A nanobody on a carboxypeptidase-like regulatory domain-containing protein

What does a binder meet when it settles on this target? The surface it covers is mixed, built from strand residues and the loops beside them. Greasy side chains sit close to small polar ones, mostly serines, with an asparagine, an exposed glycine, and one acid and one lysine towards the edges. A good partner has to offer grease in some places and hydrogen bonds in others, often only a residue apart.

The target is a carboxypeptidase-like regulatory domain-containing protein from Paraflavitalea, and the chain shown may be just one domain of it. The binder is a nanobody of 119 residues. Both chains are numbered sequentially from their first residue, so the nanobody's numbers follow no antibody scheme.

Target sequence: MIRKHALLLLMTVGILQLSWKAVTREERNSTTQQRRSQRTITGTILAAGESTPIEGVSVAVKGTKTVSGTQADGIYYIPVTEKDSILVFSHCDFDTLEVKLTAASEYNISLSRKKNQ
Starting nanobody: EVQLQESGGGLVQAGGSLRLSCAASGRTFGIFIMGWFRQAPGKEREFVAEIELSTGYTYYADSVKGRFTISRDNAKNTVYLQMNSLKPEDTAVYYCAAIDLSGGVKKYWGQGTQVTVSS

A model of the two together, with the target as the first chain:
Amino acid sequence: MIRKHALLLLMTVGILQLSWKAVTREERNSTTQQRRSQRTITGTILAAGESTPIEGVSVAVKGTKTVSGTQADGIYYIPVTEKDSILVFSHCDFDTLEVKLTAASEYNISLSRKKNQ
Amino acid sequence: EVQLQESGGGLVQAGGSLRLSCAASGRTFGIFIMGWFRQAPGKEREFVAEIELSTGYTYYADSVKGRFTISRDNAKNTVYLQMNSLKPEDTAVYYCAAIDLSGGVKKYWGQGTQVTVSS
């Protein structure tokens, strides 16, 4: 009698454990896939012909609200997903540049000063 | 860590041509741009031309556009400045420059080569 009840409890616990592990695995996999679908693009932005870093360059993922910028060292970091294909580099004193993303994670950029005005 | 050696300077008559060379040596793997600047006596050093090593994109000062051409050797680490239709105003010491990005923005300069254009 006790042996039969213990066997049924072990089978029931085993089924619940499998269901619990499956749920946990899917949550973990979803978190992992979310992390793997997002990567950080970085690079240095210099003024063409001057080779000096440009502070305050706006870096945007085209067609999204994702925006970053450069500090005094001219370095930017911007998160992108696998669906994102174009970065837009803009600054009030420089011509706007669009760069098509490939598999690379580093894009060093030269921007040309606007002819003047 | 990066060393630049210019060659090819000299004396040439106005309307003539010269070709400058710059060879980079040392830890060259982080070089993003190589280019040329020049300094005439009593003047500030001015930009002439540059090339992005990974893309091949070139940039020129307005004063030399159409007359000067920067290029790189396929074996890498060497850039050239082909100077055509030279004018007395092009007389200067020409400096090779390299921009390395592997540890922040670092500029390296060569020793310079004299270009003299006689009228």
């Amino acid at each position: 009698m006790i042996r039969k009840h213990a066997l049924l409890l072990l089978m029931t616990v085993g089924i619940l454990q499998l269901s619990w592990k499956a749920v946990t695995r899917e949550e973990r996999n979803s978190t992992t896939q979310q992390r793997r679908s997002q990567r950080t693009i970085t690079g240095t932005i210099l003024a063409a012909g001057e080779s000096t870093p440009i502070e305050g360059v706006s870096v945007a993922v085209k067609g999204t609200k994702t925006v970053s910028g450069t500090q005094a060292d001219g370095i930017y970091y911007i998160p992108v997903t696998e669906k994102d294909s174009i970065l837009v580099f803009s600054h009030c004193d420089f011509d706007t540049l669009e760069v098509k993303l490939t598999a690379a994670s580093e894009y060093n950029i030269s921007l040309s000063r606007k002819k003047n005005q | 860590e990066v060393q630049l050696q210019e060659s090819g300077g000299g004396l040439v008559q106005a309307g003539g041509s010269l070709r400058l060379s710059c060879a980079a040596s040392g830890r060259t793997f982080g070089i993003f741009i190589m280019g040329w600047f020049r300094q005439a006596p009593g003047k500030e050093r001015e930009f002439v031309a540059e090339i992005e090593l990974s893309t091949g994109y070139t940039y020129y000062a307005d004063s030399v556009k159409g007359r000067f051409t920067i290029s790189r050797d396929n074996a890498k680490n060497t850039v050239y400045l082909q100077m055509n239709s030279l004018k007395p105003e092009d007389t200067a010491v020409y400096y090779c420059a390299a921009i390395d990005l592997s540890g922040g923005v670092k500029k390296y300069w060569g020793q310079g080569t004299q270009v003299t254009v006689s009228s």

How does the starting design cover that surface? In CDR1, F32 packs on the target's L46, N108 and I109. In CDR2, the binder's E50 hydrogen-bonds to S51 and to the backbone of G49, E52 hydrogen-bonds to S110, and Y59 packs on A48 and S110. In CDR3, I99 packs on S51, L101 on T44 and N108, and V105 on L46, while K107 hydrogen-bonds to the backbone of the target's E50. From the framework, F47 packs on G49 and D62 forms a salt bridge with K115. The structures are computed, and every effect on binding described here comes from a calculated score of the interface, not from an experiment.

What follows if CDR2's Y59 and CDR3's L101 change together, as Y59F/L101I? This mutant comes out ahead in the prediction and becomes the working design. F59 keeps the packing on A48 and S110 that Y59 had. I101 still packs on N108 but lets go of T44, and the binder's E50 now also packs on A48. Perhaps a ring without a hydroxyl suits the spot beside A48 better, though the two edits came together and neither can claim the gain.

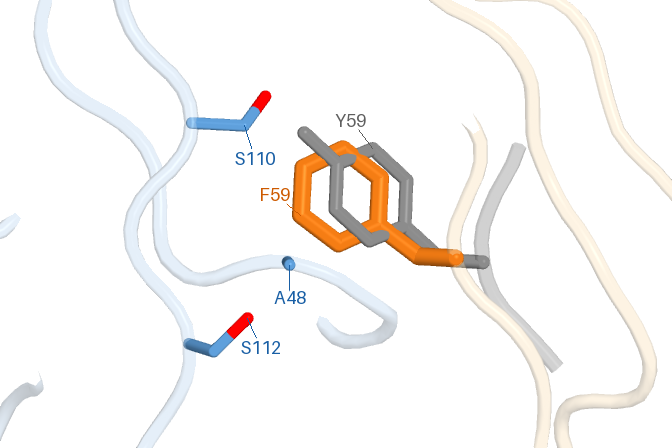
Y59F in close-up, with the old side chain in gray, the new one in orange, and the target's A48, S110 and S112 in blue. Dashes in these pictures mark polar contacts in a single prediction; the text counts only contacts that most of the models share.

Now take F32 in CDR1 and E52 in CDR2. How does the mutant F32Y/E52D fare? It scores far below the working design, which stays as it was. F32 had packed on L46, N108 and I109, and E52 had hydrogen-bonded to S110 and its backbone. For the mutant, the model offers no placement it trusts, so new contacts cannot be read. One inference is that a tyrosine hydroxyl sits poorly against L46 and I109, but the shorter acid at 52 may matter as much.

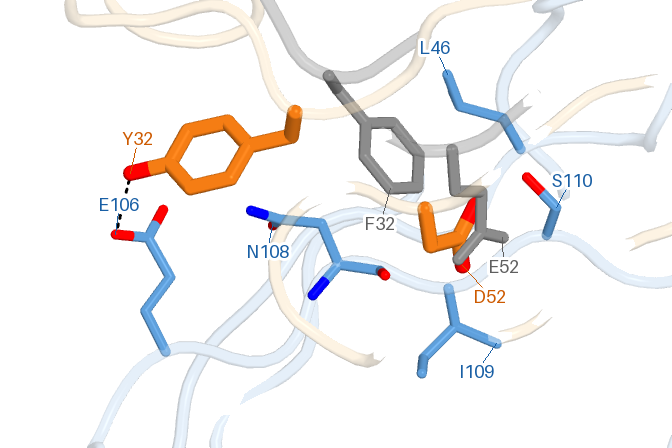
F32Y and E52D beside the target's L46, N108, I109 and S110.

What if F32 becomes a small polar residue while CDR3's I101 becomes an acid, F32S/I101D? The model makes this mutant far less likely to bind, and the working design is kept. F32's packing on L46, N108 and I109 and I101's packing on N108 have no reliable replacement, because the predicted complex is not settled. Both edits trade grease for polarity, which probably costs contact here, though their shares cannot be separated.

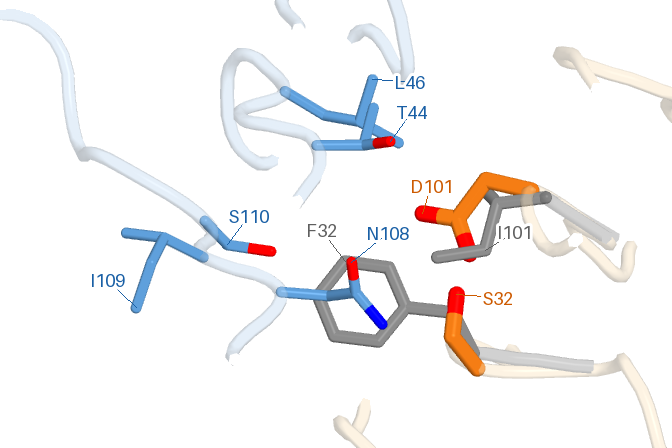
F32S and I101D, laid onto the earlier design's pose, near the target's T44, L46, N108 and I109.

And if the acid moves the other way, leaving CDR2 at position 50 and entering CDR3 at 101? The mutant E50Y/I101E is expected to hurt binding badly, so the working design does not change. The binder's E50 had packed on A48 and hydrogen-bonded to the backbone of G49, while I101 packed on N108. Again the model commits to no pose. Tyrosine is much bulkier than glutamate and glutamate is charged where isoleucine is not, so either swap could plausibly be to blame.

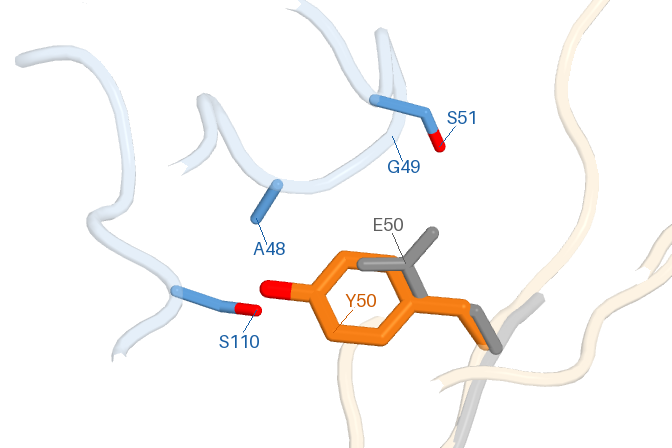
E50Y, laid onto the earlier design's pose, near the target's A48, G49, S51 and S110.

Does it matter which greasy residue sits at 33 in CDR1, and whether 59 carries a hydroxyl? The mutant I33L/F59Y falls behind in the prediction, and the working design carries on. Residue 33 makes only slight contact with the target before and after. Y59 packs on A48 and G49, where F59 had packed on A48 and S110. V105 gains packing on P53, but E52 loses its hydrogen bond to the backbone of S110. That lost bond may outweigh the new packing, though which edit is responsible stays open.

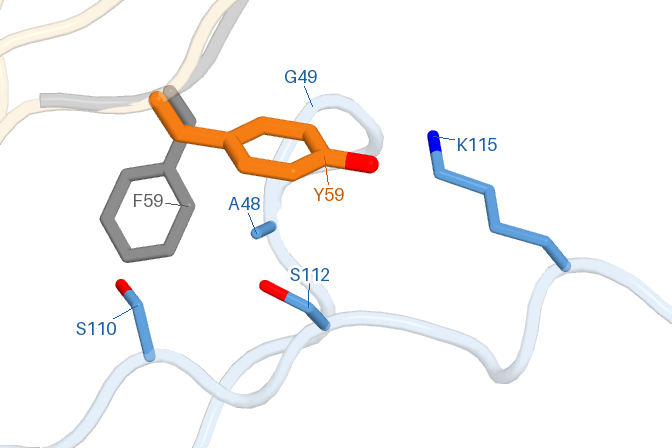
F59Y among the target's A48, G49, S110 and K115.

Can leucine serve at two CDR2 positions at once, in E52L/F59L? By the model, this mutant is less likely to bind than the working design, which remains in place. L52 packs on S110 but forms neither of the hydrogen bonds E52 had made to that residue. L59 keeps A48 and loses S110, and the binder's E50 no longer packs on A48. A greasy side chain cannot hydrogen-bond to a serine, which is a likely part of the cost, alongside the loss of the ring at 59.

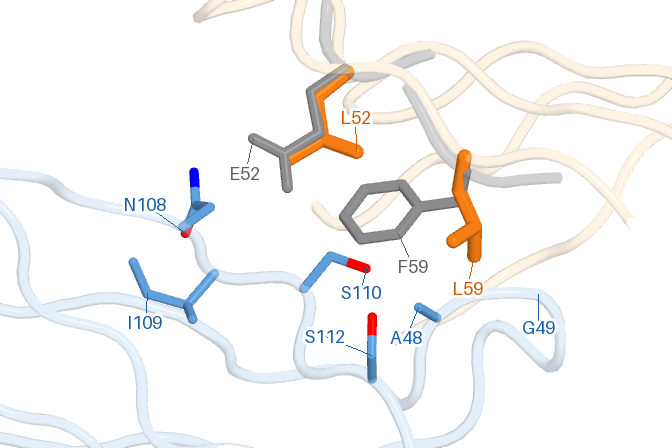
F59L and E52L near the target's A48, G49, N108 and S110.

Here is an edit on its own: I99T, in CDR3. What does it do? It brings a predicted gain, and the mutant is now the working design. I99 had packed on S51; T99 keeps that packing and adds a hydrogen bond to the same serine. Since nothing else changed, the gain belongs to this edit. The likely reason is that threonine has a hydroxyl to offer a polar neighbor and isoleucine has none.

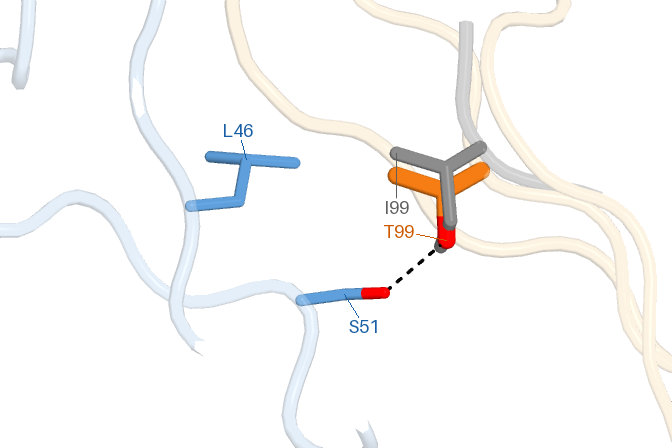
I99T facing the target's S51, with L46 nearby.

Suppose two aromatic side chains come in, one in CDR2 and one in CDR3, as E52Y/T99H. What then? The predicted loss is large, and the working design holds its place. E52's two hydrogen bonds to S110 and T99's contacts with S51 are replaced by nothing the model can place with confidence. Both newcomers are larger than what they replace, so crowding is a fair guess, with the blame undivided.

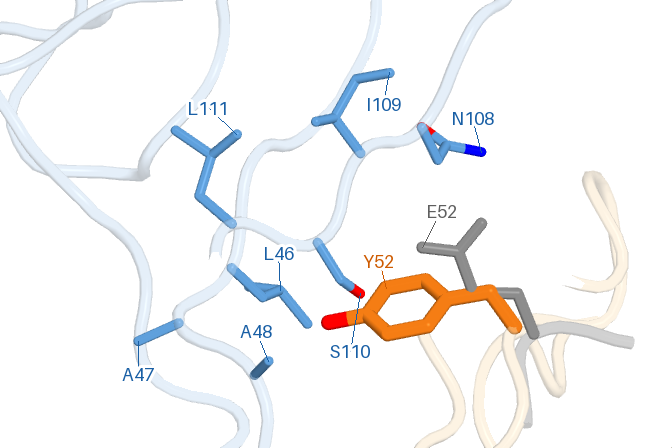
E52Y, laid onto the earlier design's pose, near the target's L46, A48, N108 and S110.

What about a leucine at 32 and an asparagine at 52, F32L/E52N? This mutant scores above the working design and takes over from it. L32 still packs on L46 and N108 but gives up I109. N52 hydrogen-bonds to S110, as E52 did, and to the backbone of N108 instead of that of S110. Elsewhere, Y57 now packs on L97, while K107 stops packing on S51. An uncharged amide may suit this polar stretch better than an acid, but the two edits share the credit.

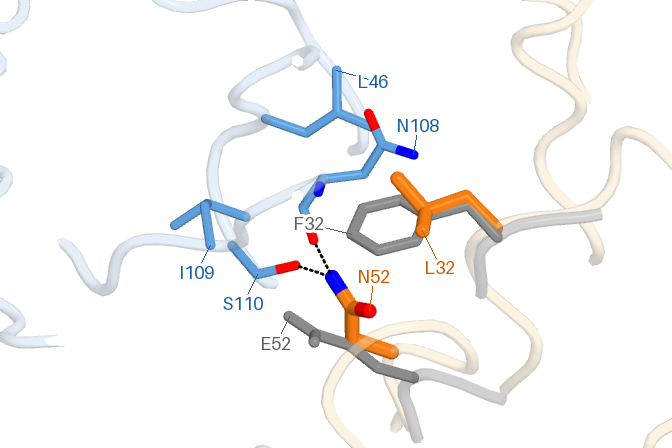
F32L and E52N near the target's L46, N108, I109 and S110.

What if CDR2's S54, which has only slight contact with N108, is replaced by a large aromatic residue? S54Y is expected to hurt, and by a wide margin, so the working design is unchanged. Yet Y54 packs on N108, more contact than S54 ever made. The contacts do not explain the drop. Sheer size in a spot that held a small residue is a possible cause, and here at least the effect belongs to one edit.

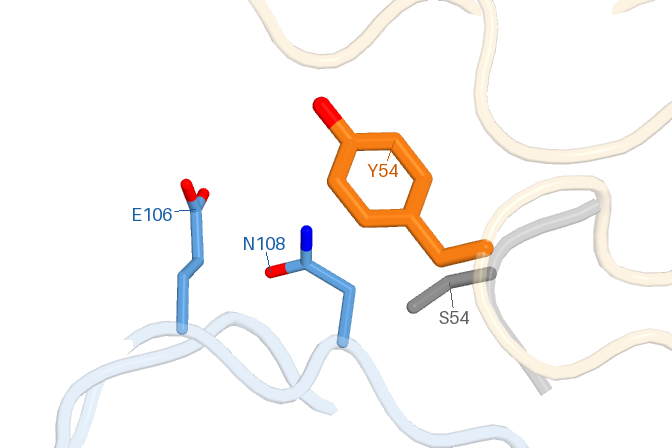
S54Y beside the target's N108 and E106.

How much do the two rings at 57 and 59 in CDR2 matter? Without either, the mutant Y57N/F59P comes out behind in the prediction, and the working design stands. Y57 had packed on L97, whereas N57 has only a light touch on S110. P59 keeps A48 but loses the packing on S110. Less greasy surface against L97 and S110 is a reasonable explanation, shared between the edits.

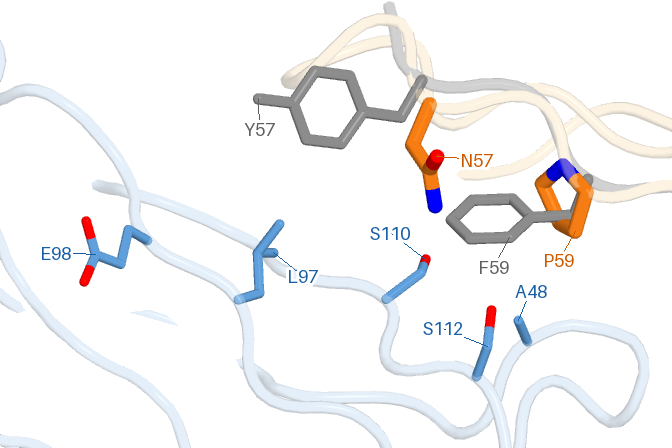
F59P and Y57N near the target's A48, L97 and S110.

Would a valine do at both 33 and 59? In I33V/F59V, the model sees a large loss, and the working design is retained. Residue 33 brushes the same three target residues as before, L46, S51 and S110. V59 packs on A48 but no longer on S110. The smaller side chain at 59 fits a loss in direction, but one missing contact hardly accounts for its size.

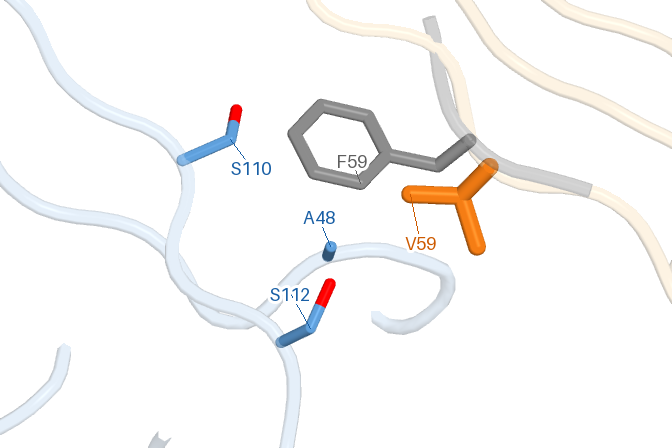
F59V near the target's A48, S110 and S112.

What becomes of the interface when four positions change together, F59Y/T99I/I101L/V105P? The first three restore the starting design's residues, and the proline in CDR3 is new. This mutant scores far below the working design, which is carried forward untouched. F59 had packed on A48 and S110, T99 had bonded to and packed on S51, and I101 had packed on N108; V105 made only light contact. No trustworthy pose replaces them. Losing T99's hydroxyl probably contributes, but four edits at once hide their separate effects.

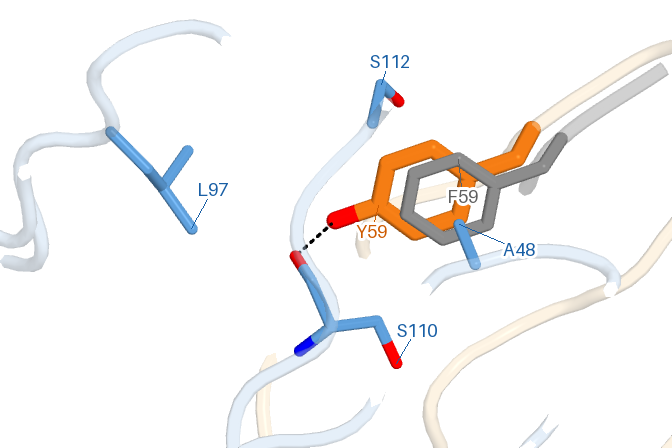
F59Y near the target's A48, L97, S110 and S112.

Next, F59Y is paired with the loss of a lysine in CDR3: what does F59Y/K107I do? It makes binding much less likely, by the model, and the working design stays. K107 had only light contact with S51 and the target's E50, and F59 packed on A48 and S110. The mutant's pose is too uncertain to read. Isoleucine removes a positive charge near the target's acid, a plausible cost, though Y59 may share in it.

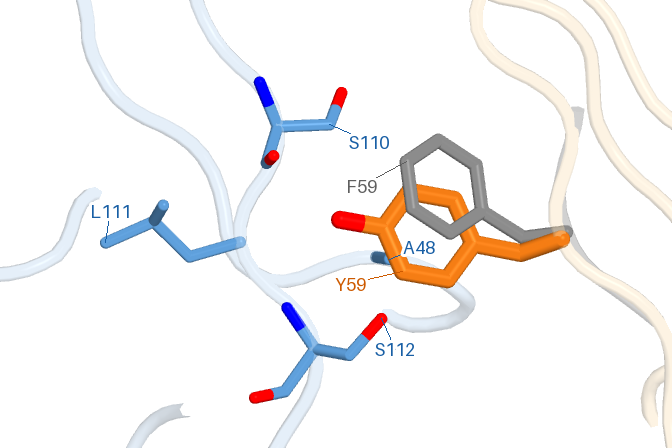
F59Y, laid onto the earlier design's pose, near the target's A48, S110 and S112.

What if binding residues in CDR2 and CDR3 change together, E50D/N52Y/T99A/K107G? The prediction puts this mutant far behind, and the working design remains. At stake were the binder's E50 on A48 and the backbone of G49, N52's bonds to S110 and the backbone of N108, T99's grip on S51, and K107's light contact. The model finds no reliable arrangement for the new set. Alanine and glycine cannot offer the polar groups they replace, which may explain some of the fall.

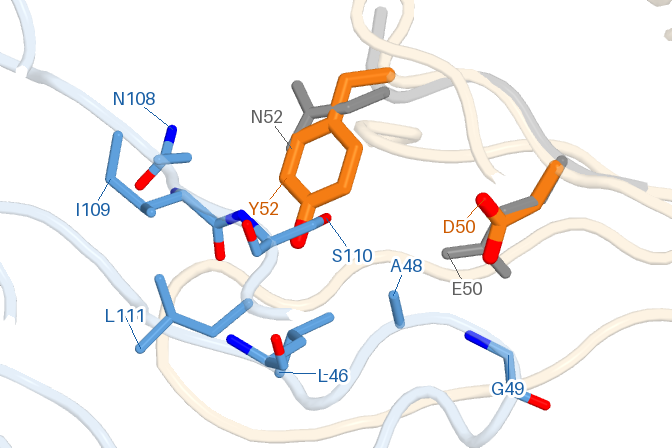
E50D and N52Y, laid onto the earlier design's pose, near the target's A48, G49, N108 and S110.

Can slightly larger side chains fill the surface better, as in I33L/Y57W? The mutant scores below the working design, so nothing is carried forward. L33 now packs on L46 and S51, W57 packs on L97 as Y57 did, and K107 gains both packing and a hydrogen bond on S51. Against that, the binder's E50 loses A48. With more contacts gained than lost, the contacts do not explain the result.

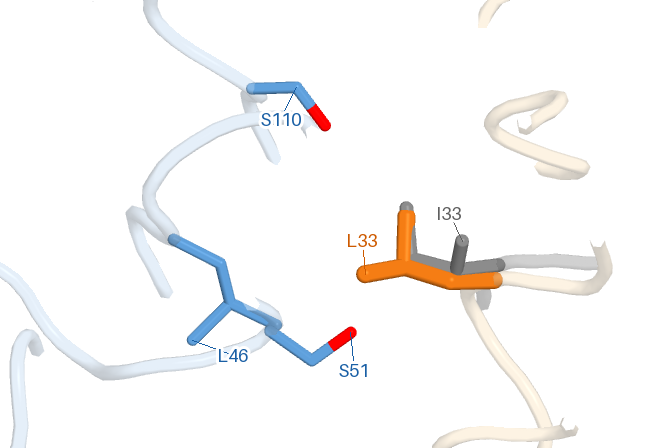
I33L near the target's L46, S51 and S110.

What do four edits across all three loops do: F29S in CDR1, S54G and Y57D in CDR2, and V105I in CDR3? The combined mutant, F29S/S54G/Y57D/V105I, is expected to help and becomes the working design. Residue 29 has no steady target contact before or after, and G54 gives up only a light touch on N108. D57 merely brushes L97, where Y57 had packed, and L32 lets go of L46. I105, however, packs on L46 and P53, where V105 had little hold. A larger greasy side chain suits those neighbors, a likely source of the gain, but no mutant separates the four.

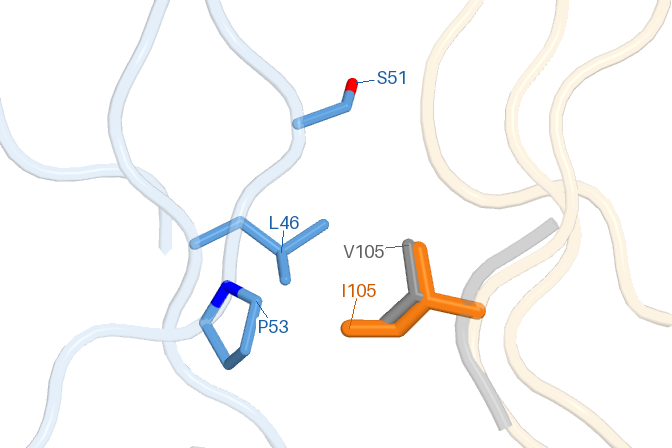
V105I near the target's L46, S51 and P53.

Finally, does position 32 prefer a ring after all? L32Y alone brings a predicted loss, and the working design is kept. Y32 packs on both L46 and N108, while L32 packs on N108 only, so the contacts do not explain it. A hydroxyl among greasy neighbors is one possible reason.

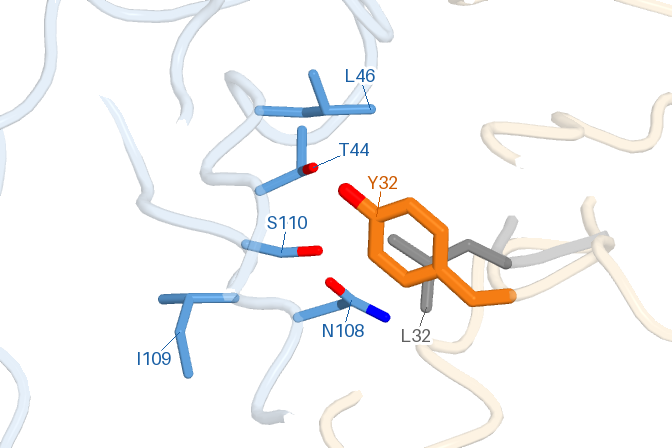
L32Y near the target's L46, N108, I109 and S110.

Which design is best overall, then? It is the one that came from F29S/S54G/Y57D/V105I, which also carries the earlier Y59F, L101I, I99T, F32L and E52N. It is predicted to bind far better than the start, with a confidently modelled interface.

Best design: EVQLQESGGGLVQAGGSLRLSCAASGRTSGILIMGWFRQAPGKEREFVAEINLGTGDTFYADSVKGRFTISRDNAKNTVYLQMNSLKPEDTAVYYCAATDISGGIKKYWGQGTQVTVSS

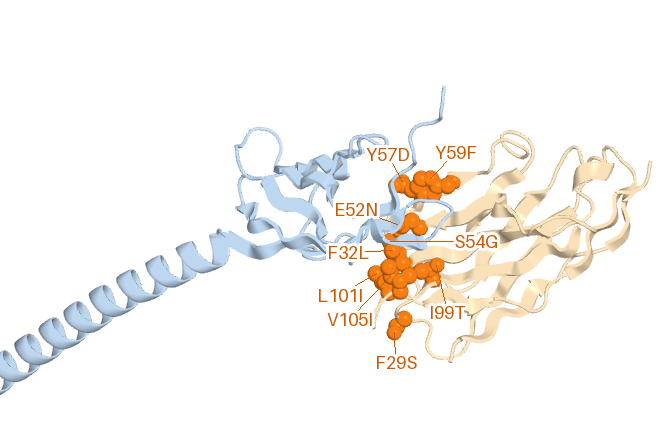
The whole final complex, with the target in pale blue, the binder in pale orange, and the side chains that differ from the start as orange spheres.

So what does this target want from a binder? Around L46, P53 and N108, the predictions favor uncharged, greasy side chains: leucine at 32, isoleucine at 101 and isoleucine at 105. Tyrosine at 32 falls behind even alone, and the mutants with an acid at 101 fall far behind, though always with a second edit. Beside A48 and S110, phenylalanine at 59 is favored; tyrosine, leucine, valine and proline all appear in mutants that trail, but never by themselves.

The polar patches ask for hydrogen bonds. Threonine at 99, facing S51, has the clearest support, because it was tested alone. Asparagine at 52 serves S110 and the backbone of N108, and glutamate at 50 serves the backbone of G49; replacements at 50 did poorly, always in company. Lysine at 107, near the target's E50, also seems worth keeping, with the same doubt.

What should be avoided? Bulk at 54, above all: tyrosine there is costly alone, while serine and glycine both appear in favored designs. Position 57 is less clear, since tyrosine and aspartate each appear in a working design. Isoleucine at 33 is best left alone, as the mutants with leucine or valine there all trail. Two framework contacts were never varied and look useful: F47 packing on G49, and D62 in its salt bridge with K115. K65 lies close to that same lysine with a like charge, an untested spot where a neutral or acidic side chain might be expected to help.